A tyrosine on a surface loop, with an aspartate beside it, is the landmark of this site on an FHA domain-containing protein from a Chloroflexota bacterium. The binder was a nanobody, altered step by step. All structures and binding effects described here were computed, and none was measured in a laboratory.

Target sequence: MDTFSTRHMDIQDSGSAMPDHLPPLESDQHILLVFTEQNQHIQFSLDHQMVLGRRCPDNSQPPDVDLATFGAYPAGVSRRHCVLRREAGKLIVMDLGSSNGTKVNDYRLTPHSPFQIVNGDALWLGRLQAWIYFKA

Starting nanobody: QVQLVESGGGLVQAGGSLRLSCAASGSISSFYAMGWYRQAPGKQREVVATSYLGGRLMYADSVKGRFTISRDNDKNTVDLQMNNLKPEDTADYYCRAVRRIGPTSLDEYWGQGTQVTVSS

Computed backbone of the complex, before any changes:
């Protein structure tokens, strides 16, 4: 047994066929979110900006990308949680004052402040985790 | 198996500086992320600074402007320069390395830690 507390950590569901196989991006403008705990993924085209959140019946301003089918409500995802935006070849996330916050990897974002995402980051909306992939 | 060995901890007066170093048994250019975490007595371990492959650097708010993380590929180390130290920085400091082994799969490695004590 290793005395240095080194451990192997597999963040993916071990029963998934996903570890080495992501779906290809449909275009250079597409963003892929992979929800490993839910064994699901979604792609959407991002040309300027898209609000991520969860749709609900009373929502007069729904998100552009609805995460409800990935367990967003019990995970504490706000109706309009964060925004993804392309700027000068970079992908930017900004928390929109969400109730439970937005994290990139281990870092909690300051609300309303832009934060650069790079390929393969973990994006947390409340307790809902997605891996994010895109062509830069 | 990756081994990480921290060095540079010690006792320093408030306002002083220390440089922590983390030596890795494998090339540090292969890690998606290398960084420093700390744990003060009675508190949860918290992130301090991370150096990502591709050059992005991230810092906890409590250390921004005072701490600088850097990689040295010639020495195969990841260093944390800690300036203007405060008693609140007293903690065990741990090096962490993360290797991506698949699109959603990471291996994580930790060092044994080095103690930093900042006296007032």
């Amino acid at each position: 047994m290793d005395t240095f507390s080194t451990r192997h950590m597999d963040i993916q569901d071990s029963g998934s066929a996903m570890p080495d196989h992501l779906p290809p991006l449909e275009s250079d403008q597409h963003i892929l979110l992979v929800f490993t705990e839910q064994n699901q993924h979604i792609q959407f085209s991002l040309d300027h900006q898209m609000v991520l959140g969860r749709r609900c019946p009373d929502n007069s301003q729904p998100p552009d990308v609805d995460l409800a089918t990935f367990g967003a409500y019990p995970a504490g995802v706000s109706r309009r949680h964060c925004v993804l935006r392309r700027e000068a070849g970079k992908l930017i996330v900004m928390d929109l004052g969400s109730s439970n916050g937005t994290k990139v990897n281990d870092y909690r974002l300051t609300p309303h402040s832009p934060f650069q995402i790079v390929n393969g980051d973990a994006l947390w909306l409340g307790r809902l985790q997605a891996w994010i992939y895109f062509k830069a | 198996q990756v081994q990480l060995v921290e060095s540079g901890g010690g006792l320093v007066q408030a306002g002083g500086s220390l440089r922590l170093s983390c030596a890795a048994s494998g090339s540090i250019s292969s890690f998606y992320a290398m960084g420093w975490y700390r744990q003060a007595p009675g508190k949860q371990r918290e992130v301090v600074a991370t150096s990502y492959l591709g050059g992005r650097l991230m810092y906890a708010d409590s250390v921004k402007g005072r701490f600088t993380i850097s990689r040295d590929n010639d020495k195969n180390t990841v260093d944390l320069q800690m300036n203007n130290l405060k008693p609140e920085d007293t903690a065990d400091y741990y090096c962490r390395a993360v290797r991506r082994i698949g699109p959603t799969s990471l291996d994580e490695y930790w060092g044994q830690g080095t103690q930093v004590t900042v006296s007032s």

Residues are numbered sequentially along each chain, not by an antibody scheme. In the starting model, the nanobody's framework and CDR2 met the target's loop around Asp106 and Tyr107, while CDR3 reached across to the strand residues Trp131 and Tyr133. Each step was built on the running best and compared with it.

## Step 1: Thr50 and Arg56

The predicted change in binding for Thr50→Ile and Arg56→Lys, both in CDR2, was a decrease. Thr50 had packed against and hydrogen-bonded to the target's Tyr107, whereas isoleucine made no lasting contact. Arg56 had formed a salt bridge with the target's Asp121, hydrogen-bonded to the Gln116 backbone and rested on Val118. Lysine lay against Trp131 instead, in a different pose. Keeping the positive charge was not enough to preserve the arrangement in this pair, which was dropped.

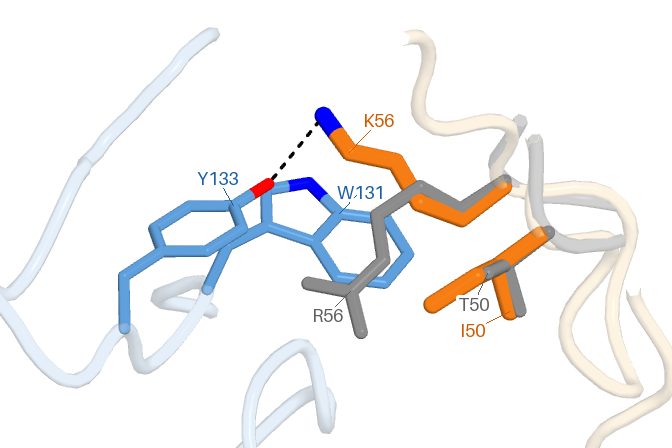
Arg56→Lys and Thr50→Ile near the target's Trp131 and Tyr133, with the old binder laid onto the new pose (old side chains gray, new ones orange, target residues blue). The close-ups each come from a single predicted structure, whose polar contacts are dashed; the text goes by what most predictions agree on, which may be fewer bonds.

## Step 2: Arg96 and Gly102

The binder with Arg96→Lys and Gly102→Thr, both in CDR3, was predicted to outbind the running best. Lysine kept arginine's salt bridge to the target's Asp106, and neither residue at position 102 touched the target consistently. The pose shifted, but these contacts did not explain the gain. Both substitutions were carried forward.

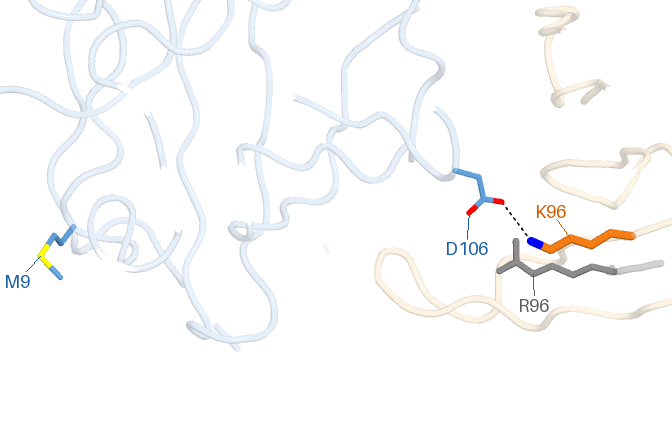
Arg96→Lys with the target's Met9 and Asp106.

## Step 3: Tyr32 and Thr104

The modelled outcome of Tyr32→Glu in CDR1 and Thr104→Val in CDR3 was an improvement. Tyr32 had been hydrogen-bonding to the target's Asn105 and Asp121, and glutamate gave up those bonds. Valine retained threonine's packing on the target's Val34 and Trp131, added Met18 and gained a backbone hydrogen bond to Trp131. Exchanging a hydroxyl for a methyl plausibly suited this hydrophobic patch, though the substitutions were not tested apart. Both were kept.

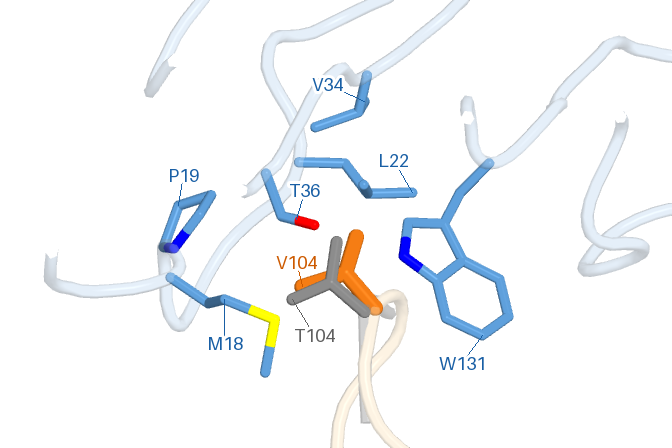
Thr104→Val among the target's Met18, Val34, Thr36 and Trp131.

## Step 4: Arg56 and Pro103

With Arg56→Asn and Pro103→Asn, predicted affinity fell far below that of the running best. The variant could not be placed on the target with confidence, so its contacts were unknown. Asparagine lacks the charge and reach that Arg56 had brought to the target's Asp121. It is also more polar and flexible than Pro103, which had packed on the target's Leu22 and Tyr133 from CDR3. Either loss might have mattered, and neither substitution was retained.

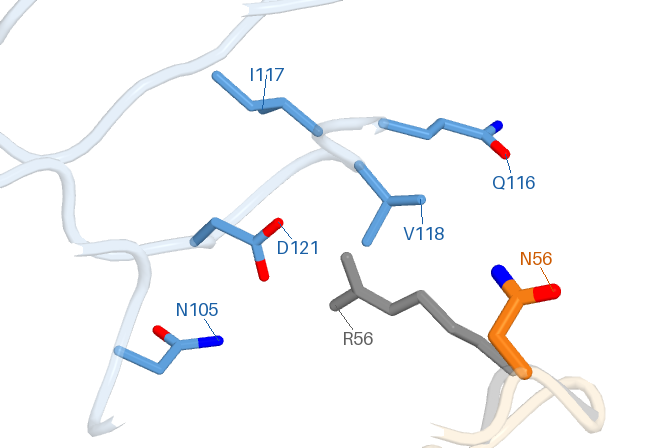
Arg56→Asn near the target's Gln116, Val118 and Asp121, with the variant laid onto the earlier design's pose.

## Step 5: Pro103 and Ser105

For Pro103→Arg and Ser105→Val in CDR3, the computed change in binding was a decrease. Arginine preserved proline's packing and its backbone hydrogen bond to the target's Tyr133, and added a bond to the Leu22 backbone. However, Ser105 had rested on the target's Met18, while valine only grazed Arg7. The pose shifted, and the binder's Val104 lost its backbone bond to Trp131. Disturbing the loop may have cost more than the new bond supplied, and the running best stood.

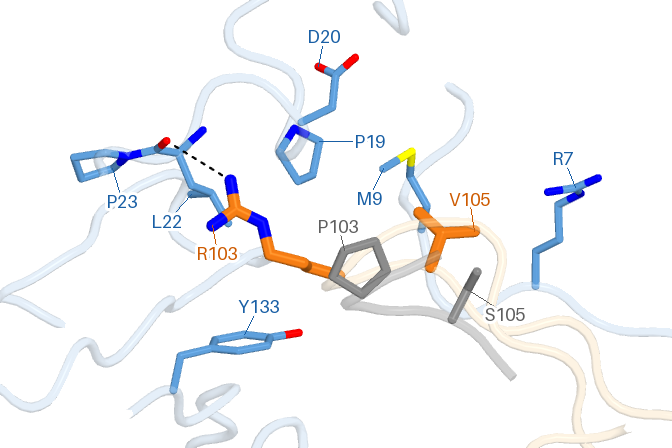
Pro103→Arg and Ser105→Val with the target's Arg7, Leu22 and Tyr133.

## Step 6: Tyr52 and Val104

The binder with Tyr52→Phe and Val104→Ile was predicted to underperform the running best by a wide margin. In CDR2, Tyr52 had hydrogen-bonded to the target's Asn105, which phenylalanine, lacking the hydroxyl, scarcely reached. Isoleucine kept valine's contacts and also packed on the target's Thr36. The missing hydroxyl therefore looked the likelier cause, and the pair was discarded.

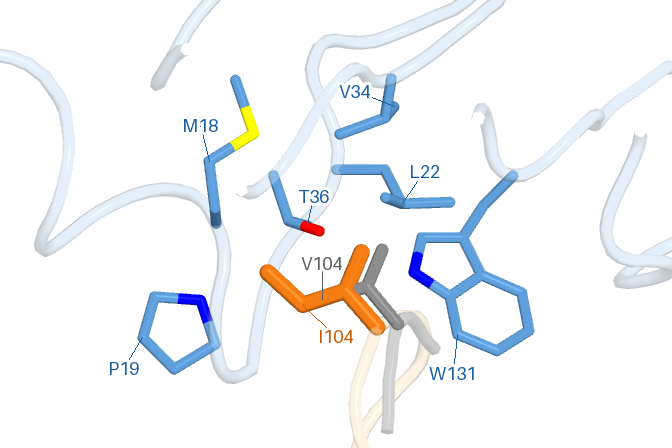
Val104→Ile beside the target's Met18, Val34, Thr36 and Trp131.

## Step 7: Phe31 and Met58

The outcome of Phe31→Met in CDR1 and Met58→Ile in CDR2 was an improvement in predicted engagement of the target. Position 31 made no stable contact before or after. Like methionine, Ile58 packed on the target's Tyr107 and Phe115 and formed a backbone hydrogen bond to Tyr107. A stiffer, branched side chain may have suited those rings, but the unchanged contacts left the reason open. Both substitutions joined the running best.

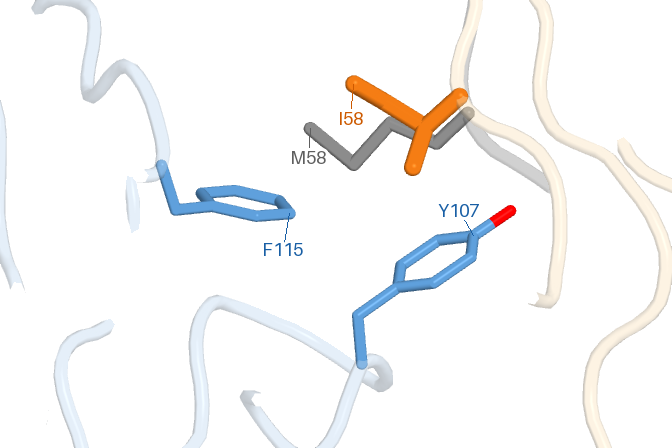
Met58→Ile against the target's Tyr107 and Phe115.

## Step 8: Leu53 and Val104

The variant with Leu53→Ser and Val104→Ile had a lower expected affinity than the running best. Position 53, in CDR2, had no persistent target contact with either side chain. By now Val104 was packing on the target's Met18, Val34, Thr36 and Trp131, and isoleucine kept all but Met18. Its extra carbon may have fitted less well, although an indirect effect of the serine could not be excluded. Neither was kept.

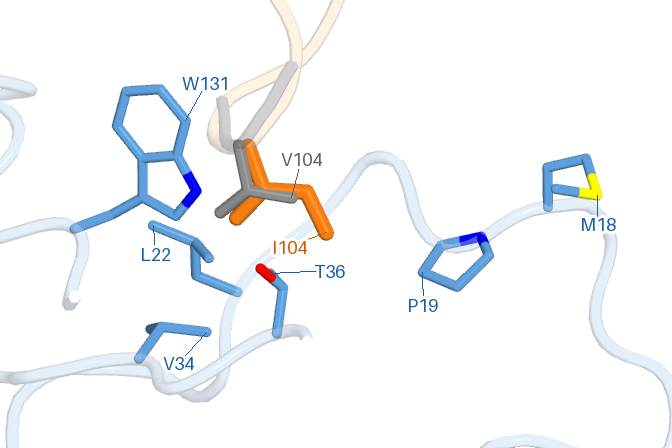
Val104→Ile with the target's Met18, Leu22, Val34 and Trp131.

## Step 9: Ser105 and Leu106

The predicted change in binding for Ser105→Pro and Leu106→Phe in CDR3 was a large decrease. No reliable pose emerged. Previously, Leu106 had packed on the target's Trp131, and Ser105 had just brushed it. Proline restricts the backbone and phenylalanine needs more room than leucine, so either could have unseated the loop. The pair was set aside.

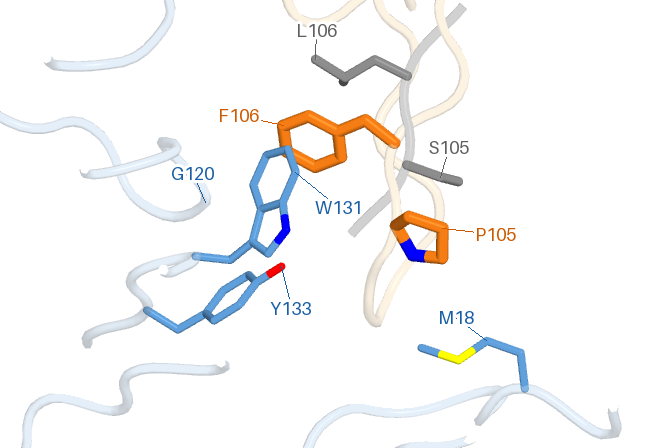
Leu106→Phe and Ser105→Pro near the target's Met18, Trp131 and Tyr133.

## Step 10: Arg56 and Ile58

The binder with Arg56→Phe and Ile58→Leu was modelled as binding far less well than the running best. It adopted another pose, in which Phe56 lay against the target's Thr6, Leu22, Gly120 and Tyr133, and Leu58 had left Tyr107 and Phe115 for Phe4. A phenyl ring cannot form arginine's salt bridge with Asp121, and the new packing apparently did not compensate. Both were dropped.

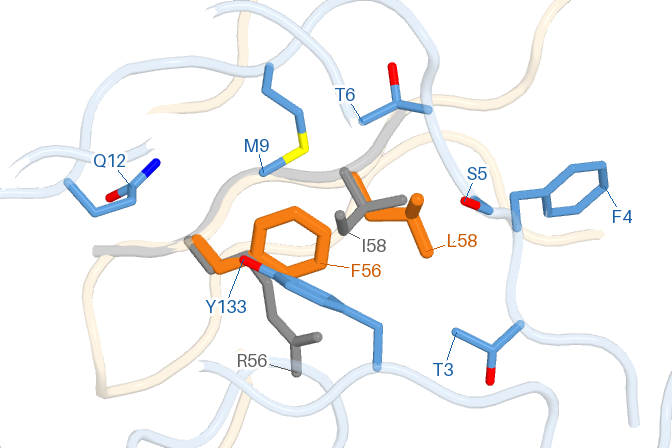
Arg56→Phe and Ile58→Leu near the target's Phe4, Thr6 and Tyr133, with the old binder laid onto the new pose.

## Step 11: Ile58 and Val104

The computed outcome of Ile58→Tyr and Val104→Tyr was a heavy loss of engagement. The model gave no trustworthy placement for this variant. Both original side chains were compact and hydrophobic, with Ile58 against the target's Tyr107 and Phe115, and Val104 against Val34 and Trp131. A bulky ring may have been too much at either position, and the running best was unchanged.

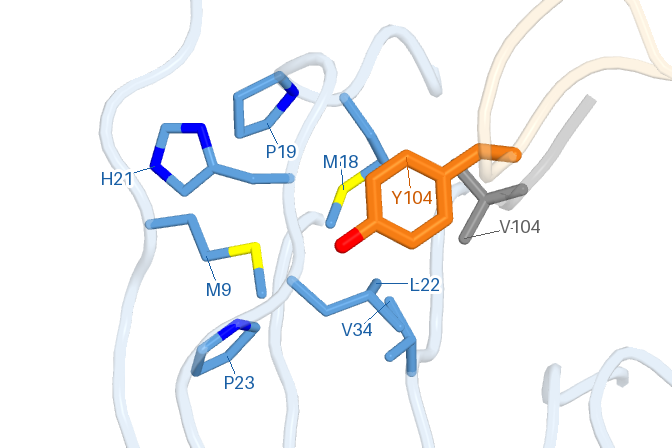
Val104→Tyr near the target's Met18, Leu22 and Val34, with the variant laid onto the earlier design's pose.

## Step 12: Val104 and Ser105

With Val104→Leu and Ser105→Asn, predicted affinity was lower than that of the running best. Leucine packed on the target's Leu22 in place of Met18 and lost the backbone hydrogen bond to Trp131. The new asparagine did not maintain serine's light touch on Trp131. The longer leucine may have nudged the CDR3 backbone out of position. Neither substitution went forward.

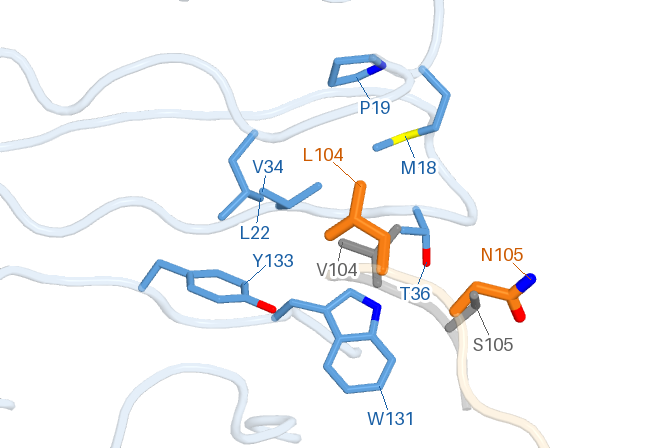
Val104→Leu and Ser105→Asn with the target's Met18, Leu22 and Trp131.

## Step 13: Arg56 and Arg100

For Arg56→Ile and Arg100→His, the modelled change in binding was a steep decrease. The variant's pose was too uncertain to interpret. In CDR3, Arg100 had packed on the target's Gly120 and hydrogen-bonded to its backbone and to Tyr133. The shorter histidine would probably struggle to span that gap, while isoleucine could not replace Arg56's salt bridge. The two effects could not be separated, and both arginines stayed.

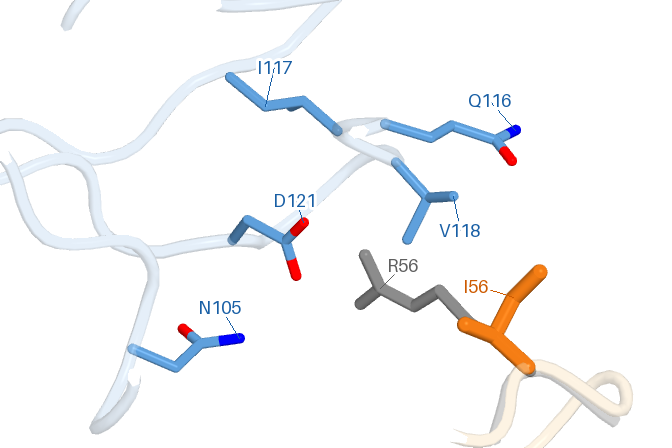
Arg56→Ile near the target's Gln116, Val118 and Asp121, with the variant laid onto the earlier design's pose.

## Step 14: Thr50 and Thr102

The binder with Thr50→Ser and Thr102→Asp was predicted to fall well short of the running best. Despite keeping a hydroxyl, serine lost Thr50's hold on the target's Tyr107. The binder's Ile58 also lost its backbone bond to that tyrosine, although Tyr52 gained packing on the target's Asn105. Thr102 had grazed the target's Asp20, whereas aspartate made no steady contact. A missing methyl, repulsion between like charges, or both might have been responsible. The pair was discarded.

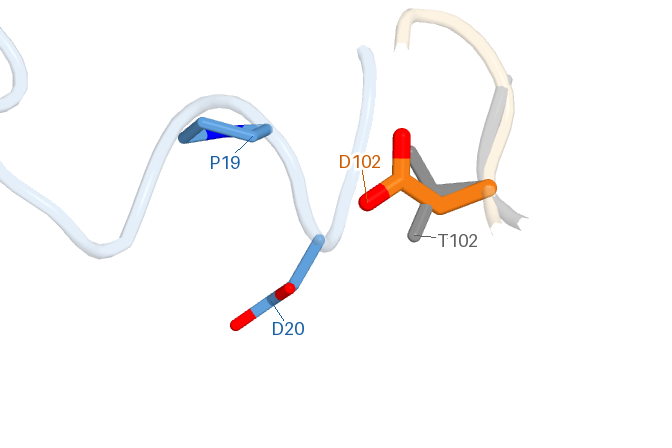
Thr102→Asp near the target's Pro19 and Asp20.

## Step 15: Tyr52 and Val104

The expected outcome of Tyr52→Phe and Val104→Leu was a large loss of engagement. Phenylalanine again could not hydrogen-bond to the target's Asn105, and leucine again traded Met18 for Leu22 and gave up the backbone bond to Trp131. Both isoleucine and leucine at position 104 had now fared worse alongside Tyr52→Phe than with other partners, suggesting that the tyrosine hydroxyl mattered. Neither substitution was retained.

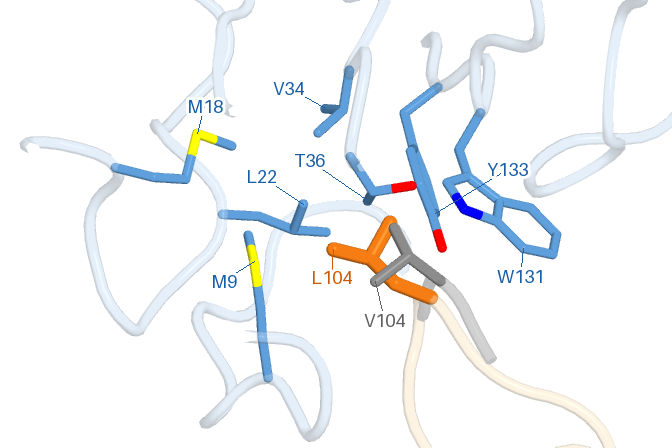
Val104→Leu among the target's Met18, Leu22, Val34 and Trp131.

## Step 16: Tyr52 and Arg56

The variant with Tyr52→Lys and Arg56→Thr had a much lower predicted affinity than the running best. It found no dependable pose. The substitutions removed the CDR2 side chains that had bonded to the target's Asn105 and Asp121, and a positive charge at position 52 seemingly could not stand in for the one at 56. The running best stood.

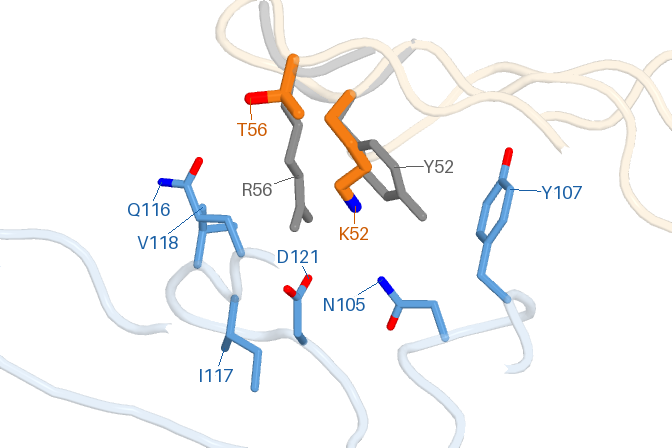
Arg56→Thr and Tyr52→Lys near the target's Asn105, Tyr107 and Asp121, with the variant laid onto the earlier design's pose.

## Step 17: Thr50 and Arg56

The computed change in binding for Thr50→Ile and Arg56→Tyr was a large decrease. The pose changed, and Ile50 again failed to hold the target's Tyr107. Tyr56 left Asp121 behind and packed on the target's Met18, Leu22, Asn119, Gly120 and Tyr133. As with phenylalanine, aromatic packing elsewhere appeared to be a poor exchange for arginine's polar bonds. Both were dropped.

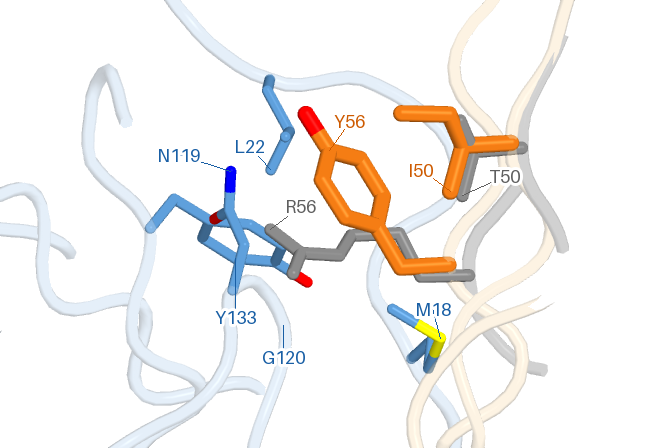
Arg56→Tyr and Thr50→Ile near the target's Met18, Gly120 and Tyr133, with the old binder laid onto the new pose.

## The resulting design

The overall best came from step 7 and carried Phe31→Met, Tyr32→Glu, Met58→Ile, Arg96→Lys, Gly102→Thr and Thr104→Val. It was predicted to bind far better than the starting nanobody, with a confidently modelled interface.

Final nanobody: QVQLVESGGGLVQAGGSLRLSCAASGSISSMEAMGWYRQAPGKQREVVATSYLGGRLIYADSVKGRFTISRDNDKNTVDLQMNNLKPEDTADYYCKAVRRITPVSLDEYWGQGTQVTVSS

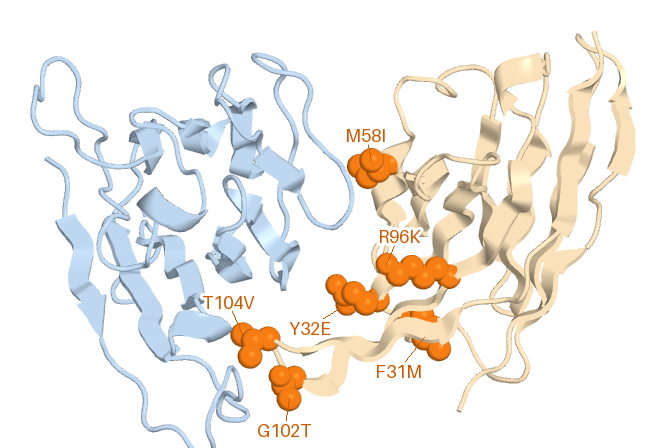
The whole final complex, with the target pale blue, the binder pale orange and the side chains that differ from the start as orange spheres.

Because substitutions came in pairs, preferences at single positions remain inferences. Around the target's Tyr107, the predictions favor threonine at binder position 50 and a nonaromatic hydrophobic residue such as Ile58, supported by the framework's Val47. The target's Asp106 takes a hydrogen bond from Tyr37 and a salt bridge from position 96, where lysine or arginine served. Nearby, the models favor the hydroxyl of Tyr52 for the target's Asn105 and the long, charged Arg56 for Asp121. The framework's Asp61 adds a hydrogen bond to the target's Thr110.

In CDR3, the predictions favor Arg100 and Pro103 against the target's Tyr133, and a small, branched Val104 with Leu106 against Trp131. They argue against replacing Arg56 or Thr50, removing the Tyr52 hydroxyl, enlarging position 104 beyond valine, or making changes that pull the CDR3 backbone away from Trp131.